# Minibinder design against thioredoxin trx1

The target was thioredoxin trx1 from Chaetothyriales.

Target sequence: MGVHNLAEYVKYHQQKLRDEQARSSPTSTPSTPKSTPTKRKNNVNKLHSMTSYKTSVVEGSGDKIVVIDFFATWCGPCKVIAPAIVKMSDEEPYSEKVSFYKIDVDEAPDVAQELGIRAMPTFAIFKNGQKIDEVVGANERALRSKIDAAL

Starting binder sequence: DDYTVKIIVFDSLEELEKYLKKYKGSSSLYKLIPEDGNELYFNVGKGIVRDSDGRYSDINAIKRNNKFYLMIIDAKTPEIYSELWDEFLKIQ

The predicted pose of the binder on its target:
């Protein structure tokens, strides 16, 4: 059933997908708001620069575990998991014990490069100003498990 | 080439996982159902990877109409990737 249907499906979509000129008109604006969920506090704070990363994560984390969501605005899986991360940031014990940040890899490529981020989304986990673990891909269960292990 | 797209249809998650194991080595899928109700499956530990040639690759699946549609993308630019992703979500 599966593989022989590939050619029919791919042929149907190839006309739309091979039009690179239409691809130069990005659809980055028609998205739901990803940064302001209503009803709940959004405890995922965006960092914009190497300076803010160093101040908040390397030097200023205190006793908290830090989680950084490295994302890109064009990254479909990043958009899919983002609401789940916002919800997680408001849940106990994470609301009290974890500081959640996000970094757009296109806005702060120097931070992504310093930390070796090569895939999106990537969740980097810090303790005492040092990266101790990471989760690559949109895997909420793995993220919870690694945060729990770091607490 | 500016991109390649492969979409492979499976009747079951077991068949999809068997394909991934055979052609991509050992891998696991993670299910996520966002608020729009789409049943998405992400290949654990992969994410969207920018390779040494600067190209963007991704492997994900969506369950629709009791079938599993695996999309394997290799795109020259993030804009091409994003358009392919949006078209993938429109599978009927």
């Amino acid at each position: 059933m599966g593989v022989h249907n590939l050619a029919e499906y791919v042929k149907y979509h190839q006309q739309k997908l091979r039009d690179e000129q239409a691809r130069s008109s990005p659809t980055s604006t028609p998205s739901t708001p990803k940064s302001t969920p209503t009803k709940r506090k959004n405890n995922v704070n965006k960092l914009h620069s190497m300076t803010s990363y160093k101040t908040s994560v390397v030097e200023g984390s205190g006793d908290k575990i830090v989680v950084i969501d490295f994302f890109a605005t064009w990254c479909g899986p990043c958009k899919v998991i983002a609401p789940a991360i916002v919800k997680m940031s408001d849940e106990e014990p994470y609301s009290e014990k974890v500081s959640f940040y996000k970094i757009d890899v296109d806005e702060a490529p120097d931070v992504a490069q310093e930390l070796g981020i090569r895939a999106m989304p990537t969740f980097a986990i810090f303790k005492n100003g040092q990266k101790i673990d990471e989760v690559v891909g949109a895997n909420e269960r793995a993220l919870r498990s690694k945060i729990d292990a770091a607490l | 080439d500016d991109y390649t797209v492969k979409i492979i249809v499976f009747d079951s998650l077991e068949e999809l996982e068997k394909y991934l194991k055979k052609y991509k080595g050992s891998s696991s899928l993670y299910k996520l159902i966002p608020e729009d109700g789409n049943e998405l499956y992400f290949n654990v530990g992969k994410g969207i990877v920018r390779d040494s040639d600067g190209r963007y690759s991704d492997i994900n699946a969506i369950k629709r109409n009791n079938k599993f549609y695996l999309m394997i993308i290799d795109a020259k630019t993030p804009e091409i990737y994003s358009e392919l992703w949006d078209e993938f979500l429109k599978i009927q």

All structures and binding effects here were computed rather than measured, and may be mistaken.

## p.Ile8Phe + p.Ser82Lys

Predicted affinity fell sharply, and the starting binder remained the working design. Binder Ile8, in strand 1, had made no steady target contact, while Ser82, in helix 2, had rested against target Trp74. The candidate could not be placed reliably, and either larger side chain may have been responsible.

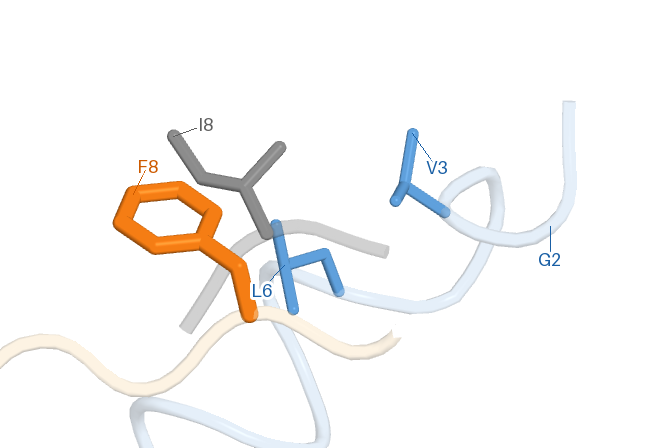
p.Ile8Phe near target Gly2, Val3 and Leu6, with the old side chain gray, the new one orange and target residues blue. The close-ups each come from a single predicted structure, whose polar contacts are dashed; the text follows the consensus of the predictions, so the two can differ.

## p.Ile48Ala

The calculation was essentially indifferent to this mutation, which was not kept. Binder loop residue Ile48 had lain against target Trp74, Cys75 and Pro77. In a shifted pose, alanine retained only Trp74 among these but preserved the backbone hydrogen bond to target Met120. That bond may have mattered more than side-chain bulk.

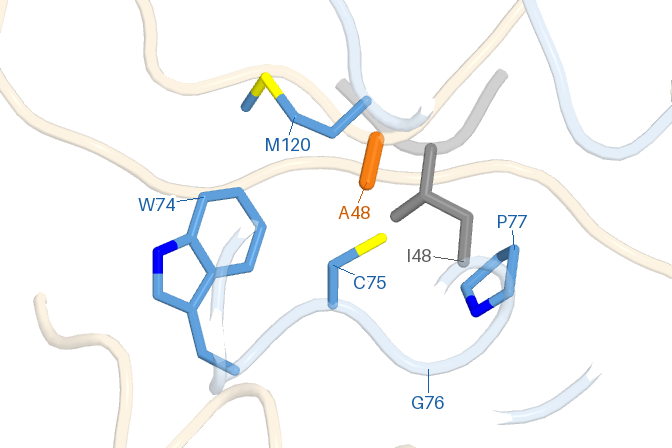
p.Ile48Ala with target Trp74, Cys75, Gly76, Pro77 and Met120.

## p.Trp85Leu

This candidate badly underperformed the working design in silico. Binder Trp85, in helix 2, had covered target Gly76 and Pro77, and with leucine no dependable pose emerged. Glycine and proline offer a surface suited to a broad aromatic ring, which leucine probably could not replace.

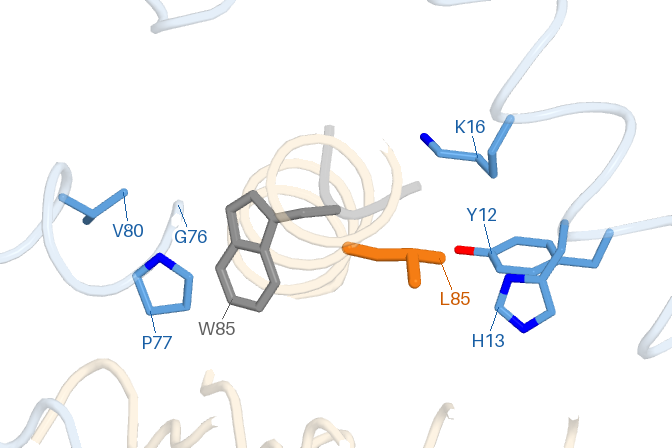
p.Trp85Leu with target residues including Gly76, Pro77 and Val80.

## p.Leu32Ile + p.Gly45Thr + p.Tyr81Glu + p.Glu87Lys

The calculation strongly disfavored this combination, leaving its placement uncertain. Binder Leu32 had met target Val80 and Ile81, and binder Tyr81 had met target Trp74. Binder Gly45 had only grazed target Val136, as binder Glu87 had target His13 and Lys16. Putting a charge beside Trp74 was a plausible cost, though no mutation was isolated.

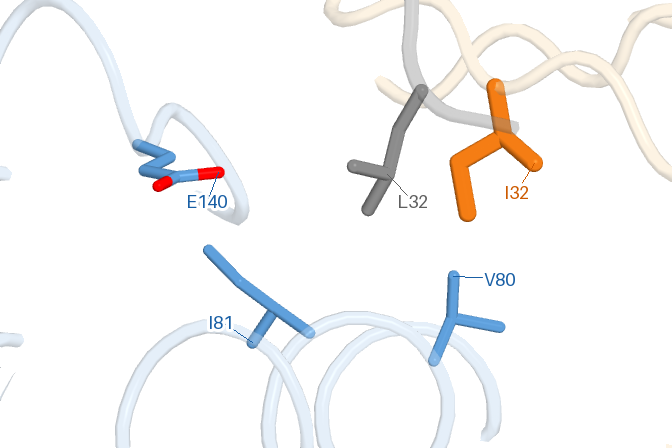
p.Leu32Ile laid onto the earlier design's pose, with target Val80, Ile81 and Glu140.

## p.Pro78Tyr

Predicted affinity dropped steeply. Binder Pro78, in helix 2, had sat against target Trp74, whereas the tyrosine candidate had no trustworthy pose. Proline's compact, rigid ring may have provided a fit that a much larger side chain disrupted.

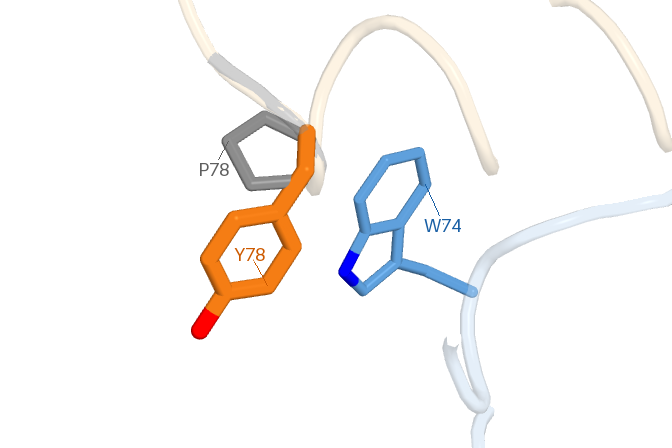
p.Pro78Tyr laid onto the earlier design's pose, beside target Trp74.

## p.Gly45Val + p.Trp85Phe

In silico, this pair underperformed by a wide margin. The binder had brushed target Val136 through Gly45 and covered target Gly76 and Pro77 through Trp85, but now lacked a convincing placement. Phenylalanine may have been too small, like leucine, although losing the loop glycine could also have hurt.

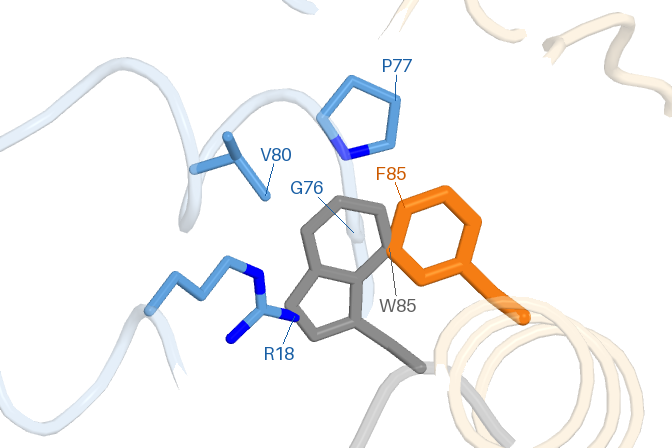
p.Trp85Phe with target Arg18, Gly76, Pro77 and Val80.

## p.Ile7Val + p.Glu79Leu

The calculation disfavored this candidate. Binder Ile7, in strand 1, had contacted target Tyr9. In a different pose, Val7 instead met target Trp74 and Pro77 and formed a backbone hydrogen bond with target Met120, taking over partners of binder Ile48. Binder position 79 had no steady contact before or after, and the cause of the rearrangement was unclear.

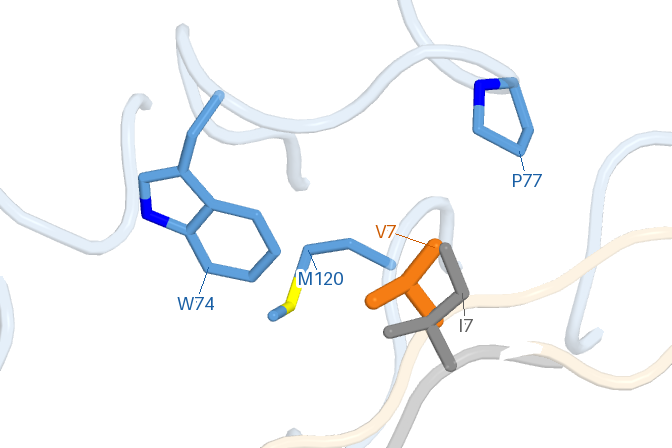
p.Ile7Val, with the old binder laid onto the new pose, beside target Trp74, Pro77 and Met120.

## p.Pro34Asp

Predicted affinity rose, and this candidate became the working design. Binder position 34, in strand 2, leaned on target Val80 both before and after, although the pose shifted. The contacts did not explain the gain; removing proline's constraint may have let the strand settle better.

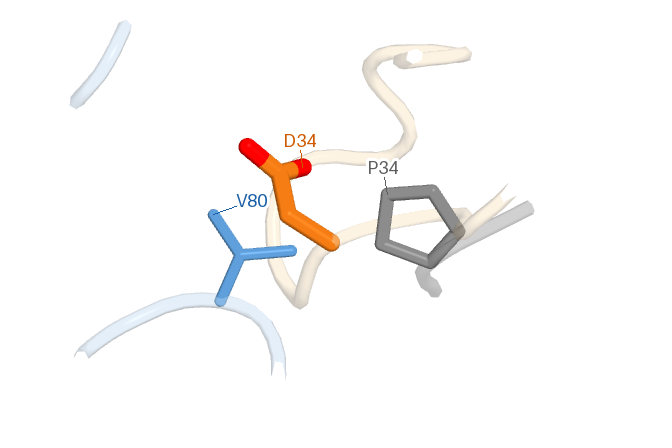
p.Pro34Asp beside target Val80.

## p.Tyr69Ala + p.Tyr81Met

Predicted affinity held roughly level, so neither mutation was adopted. Binder position 69, in strand 6, lost a faint contact with target His13. Binder Met81 maintained the contact with target Trp74, and binder Trp85 additionally reached target Val80. A flexible nonpolar side chain apparently could stand in for the ring at position 81.

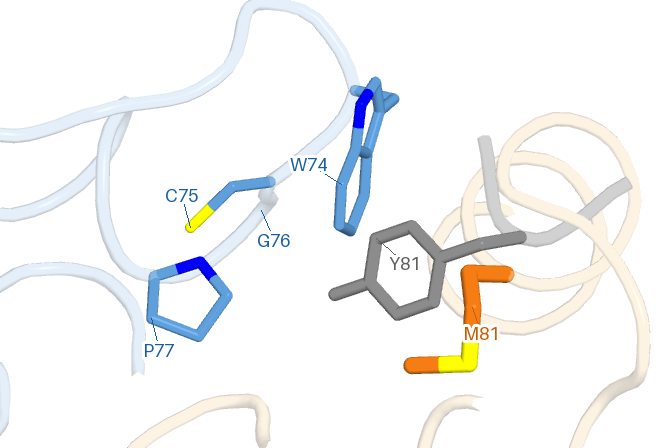
p.Tyr81Met with target Trp74, Cys75, Gly76 and Pro77.

## p.Leu32Tyr + p.Pro78Asn + p.Tyr81Ile + p.Ser82Gly

This set was heavily disfavored by the calculation. The pose changed, and binder position 32 left target Val80 and Ile81 for target Ala7. Binder positions 78, 81 and 82 all lost touch with target Trp74, with Gly82 merely skimming target Leu17. Abandoning both hydrophobic patches probably explained the decline, but individual effects were inseparable.

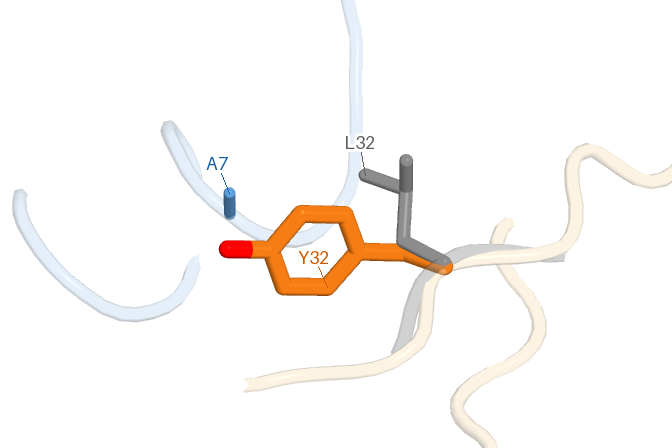
p.Leu32Tyr, with the old binder laid onto the new pose, beside target Ala7.

## p.Val44Leu + p.Gly45His + p.Pro78Leu + p.Lys90Ser

The candidate underperformed the working design in silico and docked differently. Binder position 44 exchanged a light touch on target Asn139 for packing against target Asn5, and position 45 lost its slight contact with target Val136. Binder position 78 left target Trp74 and barely reached target Met1, while position 90 went from grazing target Leu17 to grazing target Glu20. Losing Pro78 may again have contributed.

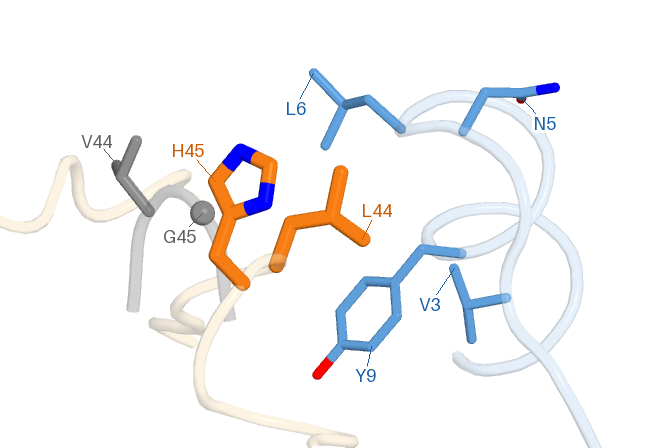
p.Val44Leu + p.Gly45His, with the old binder laid onto the new pose, near target Val3, Asn5, Leu6 and Tyr9.

## p.Val9Ser

Little changed in predicted affinity, and the working design stood. Binder Val9, in strand 1, had made a backbone hydrogen bond with target Gly2, whereas serine only brushed target Val3 and His4. In the shifted pose, binder Tyr30 gained a hydrogen bond to the backbone of target Arg141, possibly offsetting the loss.

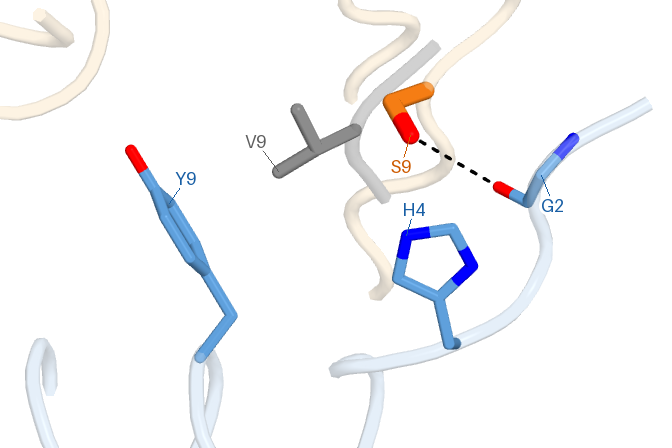
p.Val9Ser with target Gly2, His4 and Tyr9.

## p.Ile48Val + p.Glu87Lys

The calculation favored this pair, and both mutations entered the working design. Binder Val48 gave up target Cys75 but kept target Trp74, Pro77 and the backbone bond to Met120. In helix 2, binder Lys87 lay against target Gln21, where glutamate had only grazed target Leu17. Binder Tyr30 also gained a hydrogen bond to the backbone of target Arg141. Valine's compact shape or lysine's longer reach could have helped, but neither was tested alone.

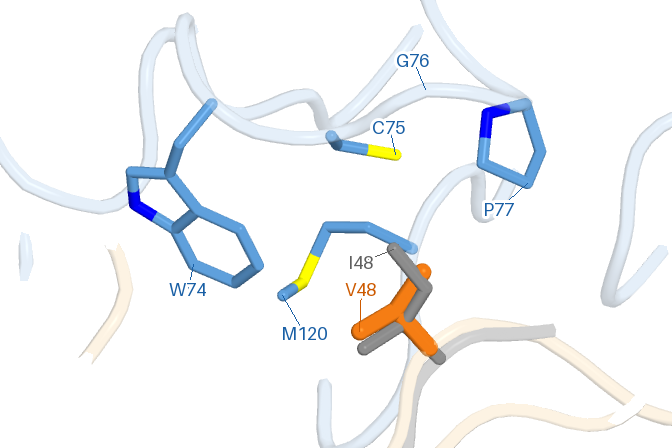
p.Ile48Val with target Trp74, Cys75, Gly76, Pro77 and Met120.

## p.Phe42Tyr

Predicted affinity fell. Binder Phe42, in strand 3, had bridged target Pro77, Val80 and Ala138, but tyrosine retained only Pro77. As the pose shifted, binder Tyr30 left target Glu140 to pack against Ala138 and hydrogen-bond to its backbone. Binder Ile7 lost target His13, and binder Val9 lost target Tyr9. The added hydroxyl probably fitted poorly in this nonpolar patch.

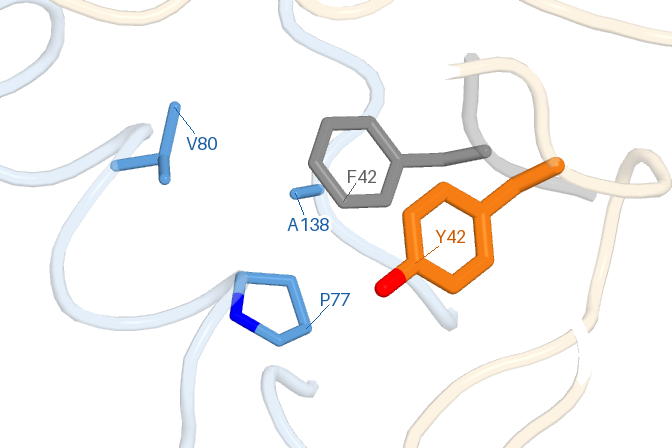
p.Phe42Tyr with target Pro77, Val80 and Ala138.

## p.Gly47Asn + p.Val48Ser + p.Arg50Lys + p.Tyr81Lys

This candidate severely underperformed in silico, with no reliable pose. Binder Gly47 had skimmed target Ala119, Met120, Val136 and Gly137, and binder Arg50 had made backbone hydrogen bonding with target Arg118. Binder Val48 and Tyr81 had both contacted target Trp74. Making them polar may have undermined that patch, or asparagine may have crowded the loop.

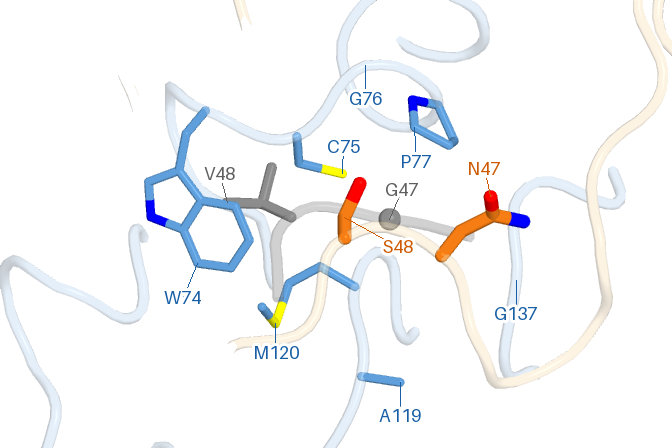
p.Gly47Asn + p.Val48Ser with target residues including Trp74, Pro77, Met120 and Gly137.

## p.Glu15Asp

The calculation showed no real preference, and the mutation was left out. The pose shifted, but neither acid at binder position 15, in helix 1, made steady target contact, consistent with a neutral exchange.

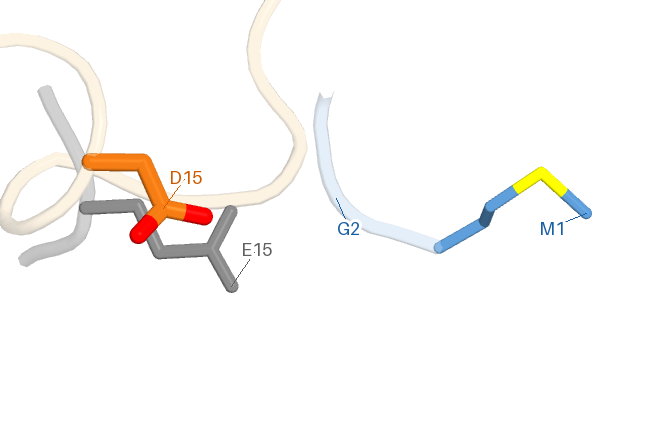
p.Glu15Asp with target Met1 and Gly2.

## p.Lys31Arg + p.Asp51Leu + p.Asn60Ser + p.Ile73Val

This candidate outperformed the working design in silico and replaced it. Binder strand positions 31 and 73 had no steady target contact before or after. Binder position 51 lost a marginal contact with target Arg118, while position 60 still grazed target Pro77. The pose shifted, and binder Ile7 lost target His13. These contacts left the improvement unexplained, and no single mutation could be credited.

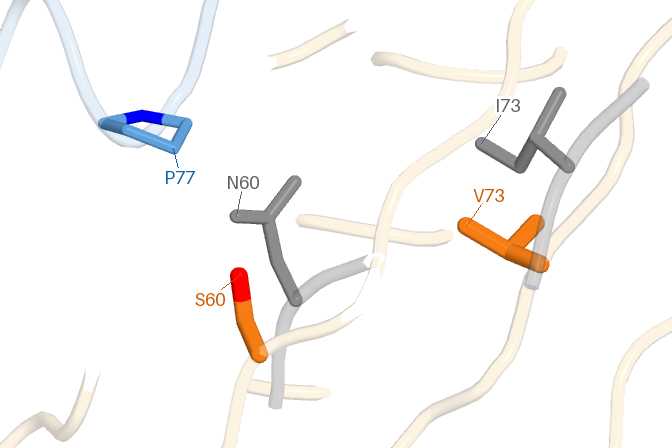
p.Asn60Ser + p.Ile73Val with target Pro77.

## The final design and what the target wants

The last candidate was the best overall, carrying p.Lys31Arg + p.Pro34Asp + p.Ile48Val + p.Asp51Leu + p.Asn60Ser + p.Ile73Val + p.Glu87Lys. Its predicted affinity was far above the starting binder's, and its interface was modelled with confidence.

Final binder sequence: DDYTVKIIVFDSLEELEKYLKKYKGSSSLYRLIDEDGNELYFNVGKGVVRLSDGRYSDISAIKRNNKFYLMIVDAKTPEIYSELWDKFLKIQ

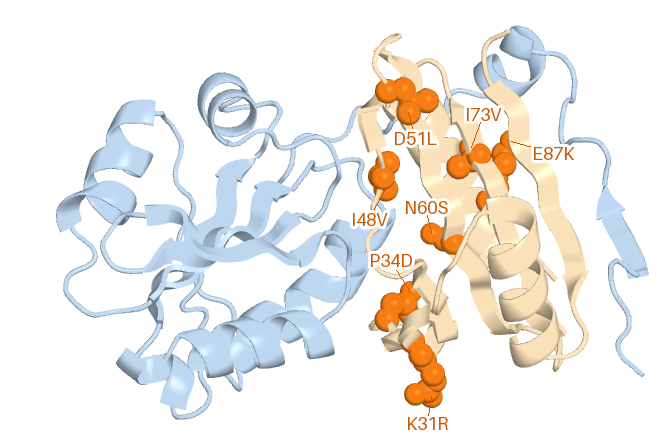
The final complex, with the target pale blue, the binder pale orange and side chains that differ from the start as orange spheres.

The predictions favored nonpolar cover for target Trp74, Gly76 and Pro77. Binder Val48, Tyr56, Pro78 and Tyr81 gathered around Trp74, while Trp85 covered the other two. Position 78 did best as proline and position 85 as tryptophan. Position 48 tolerated small to medium aliphatic residues, and position 81 accepted methionine alongside another mutation.

Next to this, target Val80, Ile81 and Ala138 were served by hydrophobic binder residues Leu32, Leu40 and Phe42, with aspartate preferred over proline at position 34. Binder positions 48 and 50 supplied backbone hydrogen bonds to target Met120 and Arg118. At the edges, binder Ile7 met target Tyr9, binder Tyr30 met target Ala138 and Asn139, and binder Glu35 met target Pro83.

The clearest changes to avoid, by these calculations, were tyrosine at binder position 42 or 78 and leucine at 85. Charges at binder position 81 and replacements of Gly45 or Gly47 appeared only in disfavored combinations, so the case against them was weaker.